Biochemist: A loop lysine of the target sits beside two antibody aspartates. The target is a bacterial HicA-family addiction module toxin: MPSINNISWKLFEKFVVHIGCVFVRQKGSHRMFFKSGLKQPIVIPCHSNKPLMPGVIRNNLKTLGMTPKEFLEIVRYL
The starting antibody Fv is: VH: EVQLVQSGAEVKKPGESLKISCKGSGYDLTNHWIGWVRQMPGKGLEWMGIIYISDSDTRYSPSFQGQVTISADKSISTAYLQWSSLKASDTAMYYCARIIIFLDSMYFWGQGTLVTVSS VL: DIQMTQSPSSLSASVGDRVTITCRASQSVGIALNWYQQKPGKAPKLLIYAMRILASGVPSRFSGSGSGTDFTLTISSLQPEDFATYYCQQGFGLPWTFGQGTKVEVK

Co-folded model of the target and the binder:
């Protein structure tokens, strides 16, 4: 059962691709994605096998207009 | 609870202008996308475009680009759909909806505004 | 543009029937597939988002399934309030597009 404290960058990337975000570029250890309608890109740090910091997840979810609860419901089935 | 309230039904003649509205009630819309959807009599749903209320960032369906104007007044949490010159083929029900951007889904809908354009 | 094709255009059913509606996308839309219900004279109502997640207050007799291009809405036991028109919609890319609708009518 995923929790916000245990989301890998690869799982988060899979999620954003599945909702229609497109890879734009990688800048250093940061992978950037975009989707029409977003006010700013989704930025995913990709330099660690450790879970993403919850703050990174929450900031990206705010850009997506999405609550952590909604995100976890979707991610459970990816 | 979020409630989107649209302006009342309109009966117009071809060539007349029209501006219909969609206002947030009990909720501030300024940090949300609002979409407009057309439904011609007896037909399905057609996405027309979306607008971000606070900065008026507007995206149109190619089918409606140049045919209508979508605008907003953030001071009163209101989105607008406007025609400079109505045609009989503009006769339809028009809905506004609050967009949930991660799904690109229309979660909260206004009650609809019926626009009738006839000679 | 991504075209969405629903099947069937209409169907007749009785209370208690299992109803299945399909939606096909002209290219993959990932999980960005939504379903709406519309009753005559009313605004559409979101039923399902992200292919399979029920919107708040939607009864569990509704379910969604699919894969990238082929999606299904199922009503396990049709109730009187379920006679309506159903639309799929892709949210993968602009312009957002709807299927043409499926009218579910009383037999």
């Amino acid at each position: 059962m995923p929790s916000i404290n245990n989301i890998s960058w690869k799982l988060f990337e899979k999620f954003v691709v599945h909702i229609g975000c497109v890879f734009v570029r990688q800048k250093g250890s940061h992978r950037m994605f975009f989707k029409s309608g977003l006010k700013q890109p989704i930025v995913i740090p990709c330099h660690s096998n450790k879970p993403l910091m919850p703050g990174v997840i929450r900031n990206n979810l705010k850009t997506l207009g999405m609550t952590p609860k909604e995100f976890l419901e979707i991610v459970r089935y990816l | 609870e979020v409630q989107l309230v649209q302006s009342g039904a309109e009966v117009k003649k071809p060539g007349e202008s029209l501006k219909i509205s969609c206002k947030g009630s009990g909720y501030d819309l300024t940090n949300h996308w609002i979409g407009w959807v057309r439904q011609m009599p007896g037909k399905g749903l057609e996405w027309m475009g979306i607008i971000y209320i606070s900065d008026s960032d507007t995206r149109y369906s190619p089918s409606f680009q140049g045919q209508v104007t979508i605008s907003a007044d953030k001071s009163i949490s209101t989105a607008y759909l406007q025609w400079s010159s109505l045609k009989a083929s503009d006769t339809a029900m028009y809905y506004c909806a609050r967009i949930i951007i991660f799904l690109d889904s229309m979660y909260f809908w206004g009650q609809g505004t019926l626009v009738t354009v006839s000679s | 543009d991504i075209q969405m094709t629903q099947s069937p255009s209409s169907l007749s059913a009785s209370v208690g029937d299992r109803v299945t509606i399909t939606c096909r996308a002209s290219q993959s839309v990932g999980i960005a597939l939504n379903w709406y219900q519309q009753k005559p004279g009313k605004a559409p109502k979101l039923l399902i988002y992200a292919m399979r997640i029920l919107a708040s207050g939607v009864p569990s007799r509704f379910s969604g399934s699919g894969s990238g291009t082929d999606f299904t809405l199922t009503i396990s036991s049709l109730q009187p309030e379920d006679f309506a028109t159903y639309y799929c919609q892709q949210g993968f890319g602009l312009p957002w597009t709807f299927g043409q609708g499926t009218k579910v009518e009383v037999k």

Structural biologist: That is Lys39, salt-bridged to H:Asp55 and H:Asp57. H: and L: mark the heavy and light chains, each numbered sequentially, and unprefixed residues are the target's. Every structure and effect here is computed, not measured. Each mutant is built on and compared with the reference, the best design so far.

Biochemist: What's the verdict on H:I100R?

Structural biologist: Very favourable: predicted binding improves greatly. In CDR-H3, H:Ile100 only grazes Gly65, whereas arginine forms a salt bridge with Glu70. H:Arg59 and L:Tyr49 gain hydrogen bonds to Ser36 and Glu70, though CDR-H3 loses contacts with Leu64 and Ile74. The new charge pair probably outweighs those losses. This mutant becomes the reference.

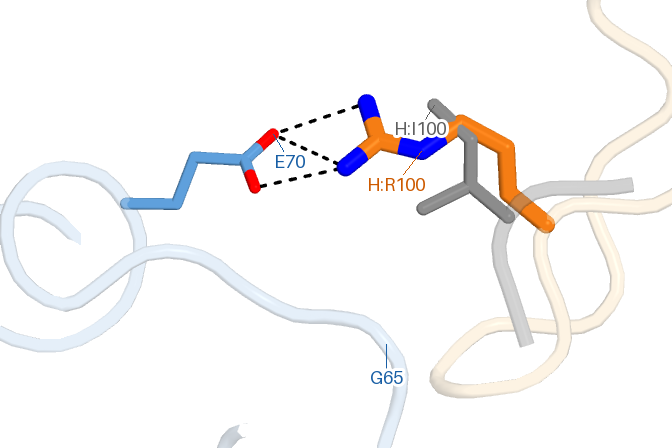
H:I100R near Gly65 and Glu70, with the old side chain gray, the new one orange and target residues blue. Here and below, any dashes link polar atoms that lie close in one sampled model; the discussion ignores those that don't recur across predictions.

Biochemist: How would binding shift with L:L94K?

Structural biologist: It is predicted to strengthen. In CDR-L3, leucine just rests against Ser36. Lysine keeps that packing and hydrogen-bonds to the serine's backbone, so a long donor seems to suit this polar spot. H:Arg100 also gains a hydrogen bond to Gly65's backbone. The edit stays.

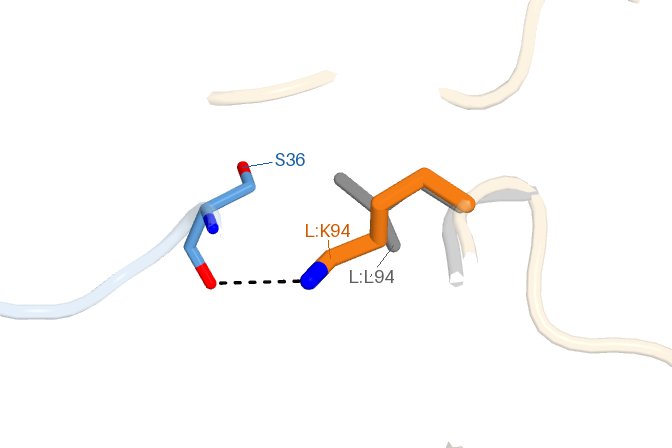
L:L94K beside Ser36.

Biochemist: Does H:L103V weaken or strengthen the grip?

Structural biologist: It strengthens the modelled grip. Both residues pack against Ile19 from CDR-H3. H:Ile101 gains contact with Leu38, while L:Ala50 leaves Ile74 and L:Ile53 leaves Glu73. The smaller side chain may let the loop settle, but the contacts give no clear reason. It joins the reference.

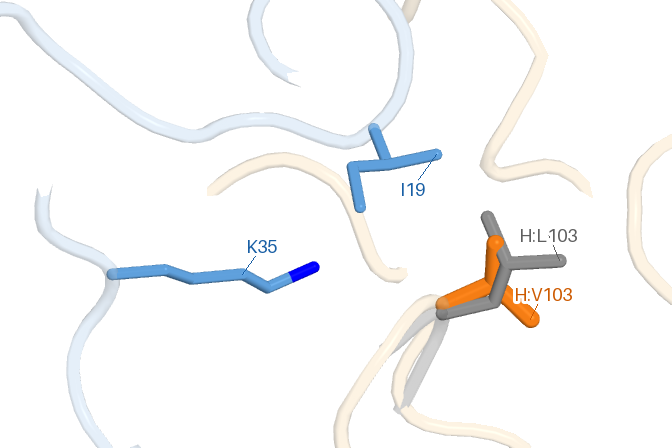
H:L103V with Ile19 and Lys35.

Biochemist: In what direction, if any, would H:F102V with L:I53V move binding?

Structural biologist: Downward, by prediction. H:Phe102, in CDR-H3, lies against Leu64 and Met66, and its backbone hydrogen-bonds to Lys35. Valine retains only Met66. At L:53, in CDR-L2, either residue touches Ile74. That suggests the lost ring matters, although this mutant cannot separate the edits. Neither is kept.

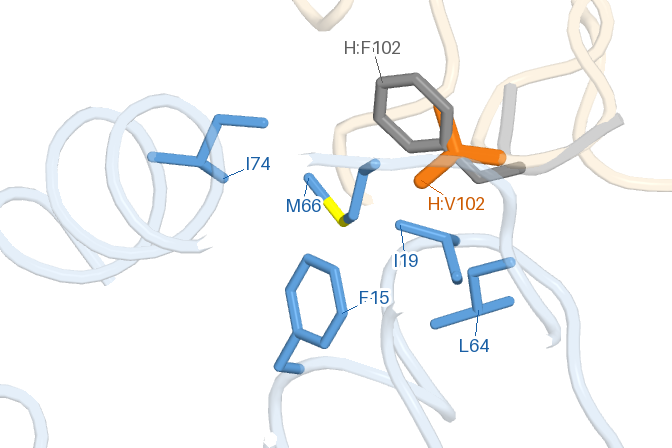
H:F102V among Phe15, Ile19, Leu64, Met66 and Ile74.

Biochemist: Does H:Y52F with H:F102V improve affinity?

Structural biologist: No, predicted affinity drops. In CDR-H2, phenylalanine packs against Lys39 as tyrosine does. This time H:Val102 preserves the Leu64, Met66 and Lys35 contacts, so the contacts don't explain the decline. The reference stands.

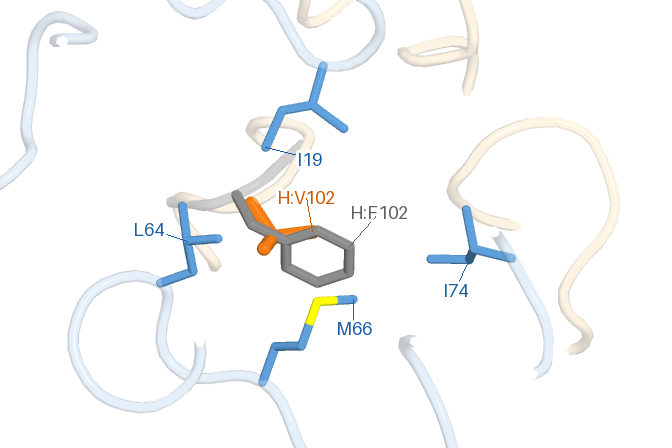
H:F102V with Ile19, Leu64, Met66 and Ile74.

Biochemist: Should I prioritize H:F102V alone?

Structural biologist: No, computed binding falls, so it is dropped. Valine again holds only Met66, losing Leu64 and the Lys35 hydrogen bond. This edit could therefore account for both preceding declines. Since those contacts survive in one of the weaker mutants, the likelier common cause is that valine fills this hydrophobic patch less fully than a ring.

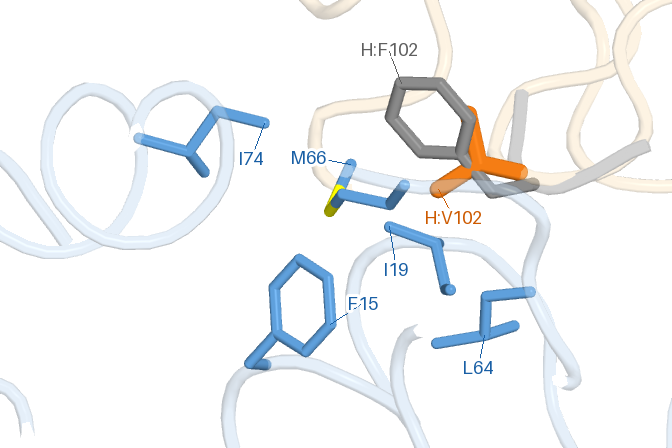
H:F102V alongside Phe15, Ile19, Leu64, Met66 and Ile74.

Biochemist: What's the verdict on L:G91A?

Structural biologist: Unfavourable, with weaker predicted binding. The backbone of L:Gly91, in CDR-L3, hydrogen-bonds to Lys35. Alanine loses that bond and only brushes Lys35 and Ile19, while neighbouring L:Phe92 comes off Ile19. Even a methyl group may disturb the backbone's approach. Glycine stays.

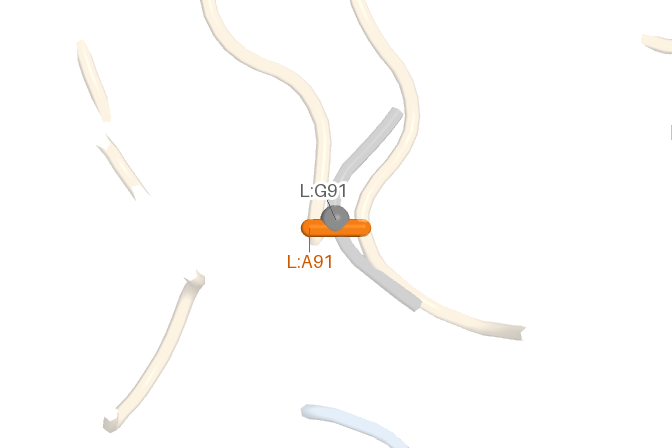
L:G91A, with no target residue near enough to be drawn.

Biochemist: How would binding shift with H:D55S?

Structural biologist: It would probably not shift, according to the prediction. Serine makes no lasting target contact, and the CDR-H2 salt bridges from both H:Asp55 and H:Asp57 to Lys39 disappear. H:Tyr52 gains a hydrogen bond to that lysine. Perhaps it compensates, or the bridges add little because water competes for their charges. The reference is unchanged.

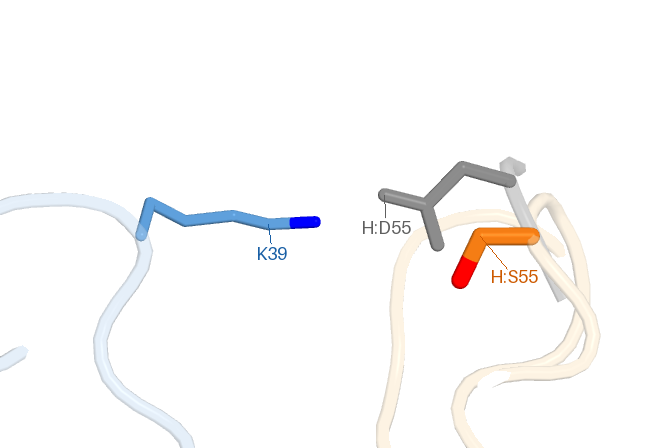
H:D55S near Lys39.

Biochemist: Do H:W33I and L:G30S together weaken or strengthen the grip?

Structural biologist: They greatly weaken the predicted grip. H:Trp33, in CDR-H1, packs against Gly37 and Lys39 and hydrogen-bonds to Gly37's backbone. Isoleucine does none of this, and the H:Asp57 salt bridge and H:Arg59 hydrogen bond go too. In CDR-L1, serine turns glycine's faint contact with His18 into packing and a hydrogen bond to its backbone. I suspect the missing tryptophan, but neither edit is isolated. Both are discarded.

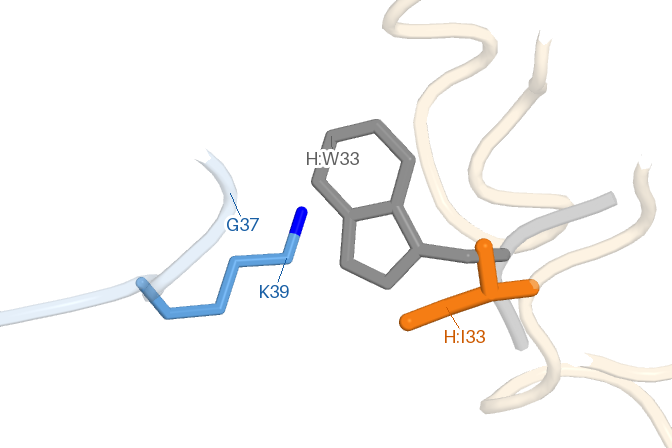
H:W33I with Gly37 and Lys39.

Biochemist: Which way, if any, would L:I53V alone move binding?

Structural biologist: Neither way; predicted binding stays put. Valine packs against Ile74 just as isoleucine does, so the extra carbon appears dispensable. That further implicates H:F102V in their earlier pairing. The reference keeps isoleucine.

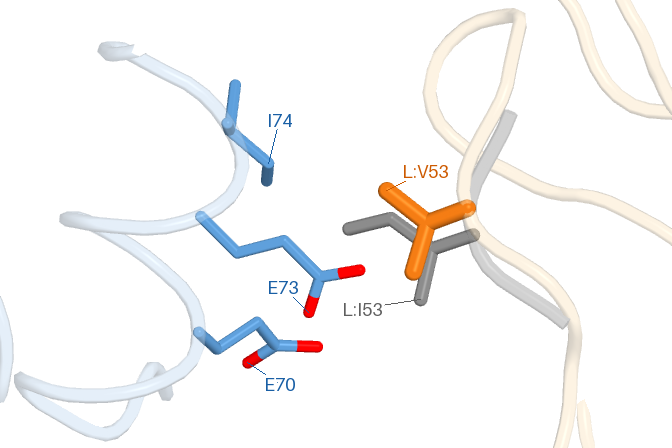
L:I53V facing Glu70, Glu73 and Ile74.

Biochemist: Does H:Y52F with L:W96I improve affinity?

Structural biologist: Yes, predicted affinity improves. Either ring at H:52 packs against Lys39, and neither residue at L:96, in CDR-L3, makes a steady target contact. L:Ile53 regains Glu73, while H:Asp104 loses its salt bridge to Lys35. These contacts don't explain the gain, and neither edit can take sole credit. Both enter the reference.

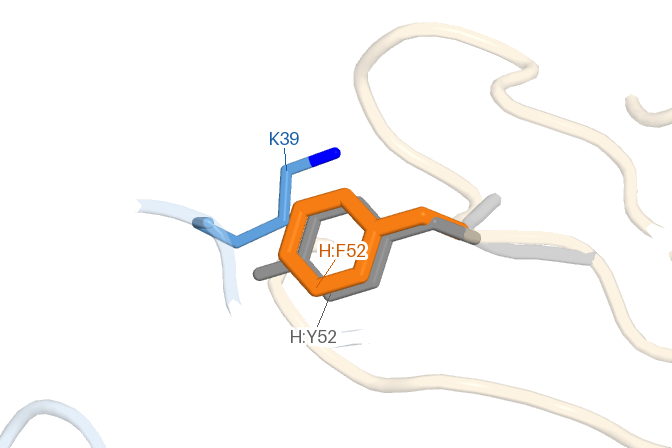
H:Y52F beside Lys39.

Biochemist: Should I prioritize L:R52H with L:I53L?

Structural biologist: There's no particular reason, as computed binding is about the same. In CDR-L2, arginine lies against Tyr77, whereas histidine only skims Glu73, Ile74 and Tyr77. Leucine keeps isoleucine's contact with Ile74 but loses Glu73, and H:Phe102 slips off Ile74. This edge of the interface seems tolerant. Neither edit is adopted.

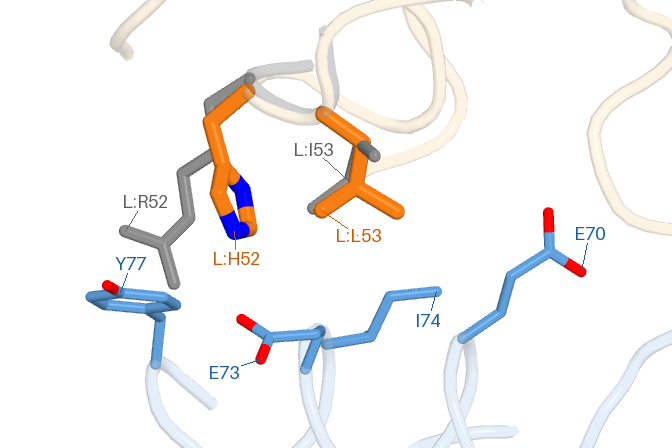
L:R52H and L:I53L with Glu70, Glu73, Ile74 and Tyr77.

Biochemist: What's the verdict on L:G91R?

Structural biologist: Very unfavourable, with far weaker predicted binding. Glycine's backbone bond to Lys35 vanishes, and arginine puts a positive charge near that lysine. It hydrogen-bonds to Ser36's backbone, but L:Lys94 loses its own bond there, and CDR-H3 loses packing on Leu38 and Ile74. As with alanine, a side chain seems to spoil the backbone contact, and repulsion probably adds to the cost. Glycine remains.

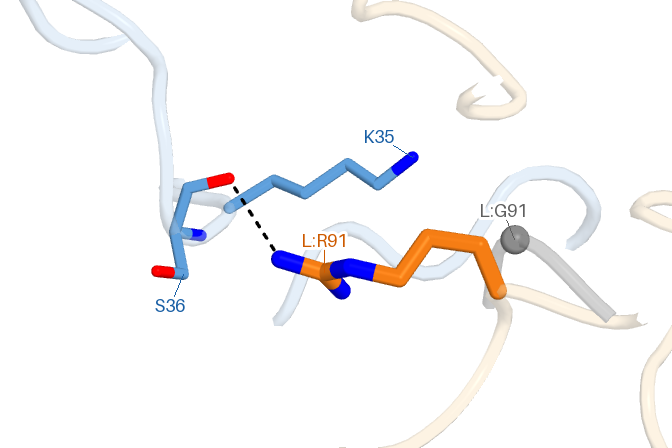
L:G91R near Lys35 and Ser36.

Biochemist: How would binding shift with L:R52W?

Structural biologist: It is expected to hold steady. Tryptophan keeps arginine's packing against Tyr77 and adds Ile74. With histidine also tolerated in the earlier pair, this position seems to contribute little through size or charge. Arginine stays.

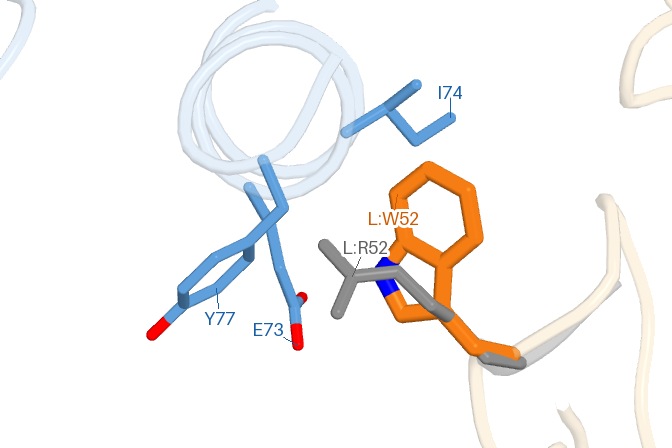
L:R52W beside Glu73, Ile74 and Tyr77.

Biochemist: Does H:D104Y weaken or strengthen the grip?

Structural biologist: Neither; the modelled grip is essentially unchanged. H:Asp104, in CDR-H3, now hardly reaches Lys35. Tyrosine packs against it and hydrogen-bonds to Ser36's backbone, while L:Lys94 switches from that backbone to the serine's side chain. This may be an exchange of partners with no net benefit. The edit is left out.

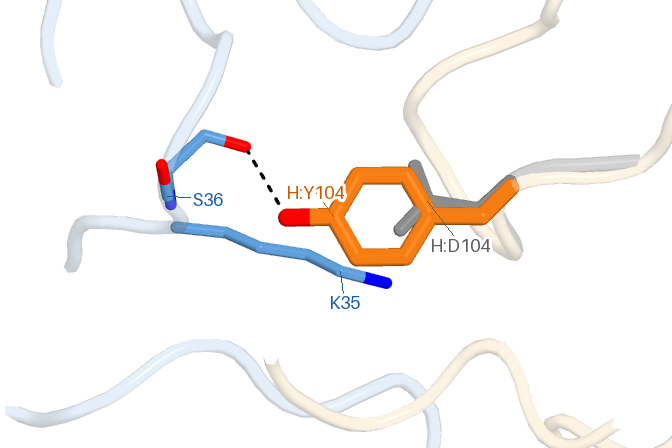
H:D104Y with Lys35 and Ser36.

Biochemist: Which design comes out best overall?

Structural biologist: The one carrying H:Y52F, H:I100R, H:L103V, L:L94K and L:W96I. It is predicted to bind far better than the start, with a confidently modelled interface.
Its sequence is: VH: EVQLVQSGAEVKKPGESLKISCKGSGYDLTNHWIGWVRQMPGKGLEWMGIIFISDSDTRYSPSFQGQVTISADKSISTAYLQWSSLKASDTAMYYCARIRIFVDSMYFWGQGTLVTVSS VL: DIQMTQSPSSLSASVGDRVTITCRASQSVGIALNWYQQKPGKAPKLLIYAMRILASGVPSRFSGSGSGTDFTLTISSLQPEDFATYYCQQGFGKPITFGQGTKVEVK

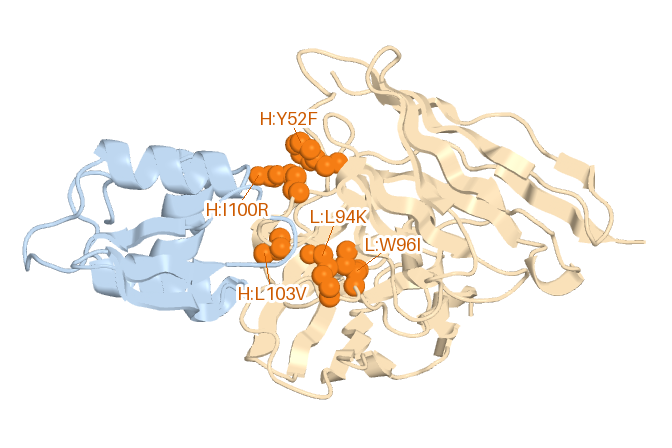
The final complex, with the target pale blue, the binder pale orange and side chains that differ from the start as orange spheres.

Biochemist: So what does this target want from a binder?

Structural biologist: The predictions favour a long positive side chain at H:100 to pair with Glu70, and phenylalanine at H:102 to cover Leu64, Met66 and Ile74. Ile19 takes hydrophobic partners, with valine preferred to leucine at H:103.

Along the loop from Lys35 to Lys39, they favour glycine at L:91 for its backbone bond, lysine at L:94 for Ser36, and probably tryptophan at H:33 against Gly37. H:Phe52 and L:Ile96 are supported only as a pair. H:55, H:104, L:52 and L:53 tolerate the substitutions tried, and extra contacts there bring no predicted gain.

Avoid shrinking H:102 to valine, be wary of removing H:Trp33, and avoid a side chain at L:91, especially a positive one beside Lys35.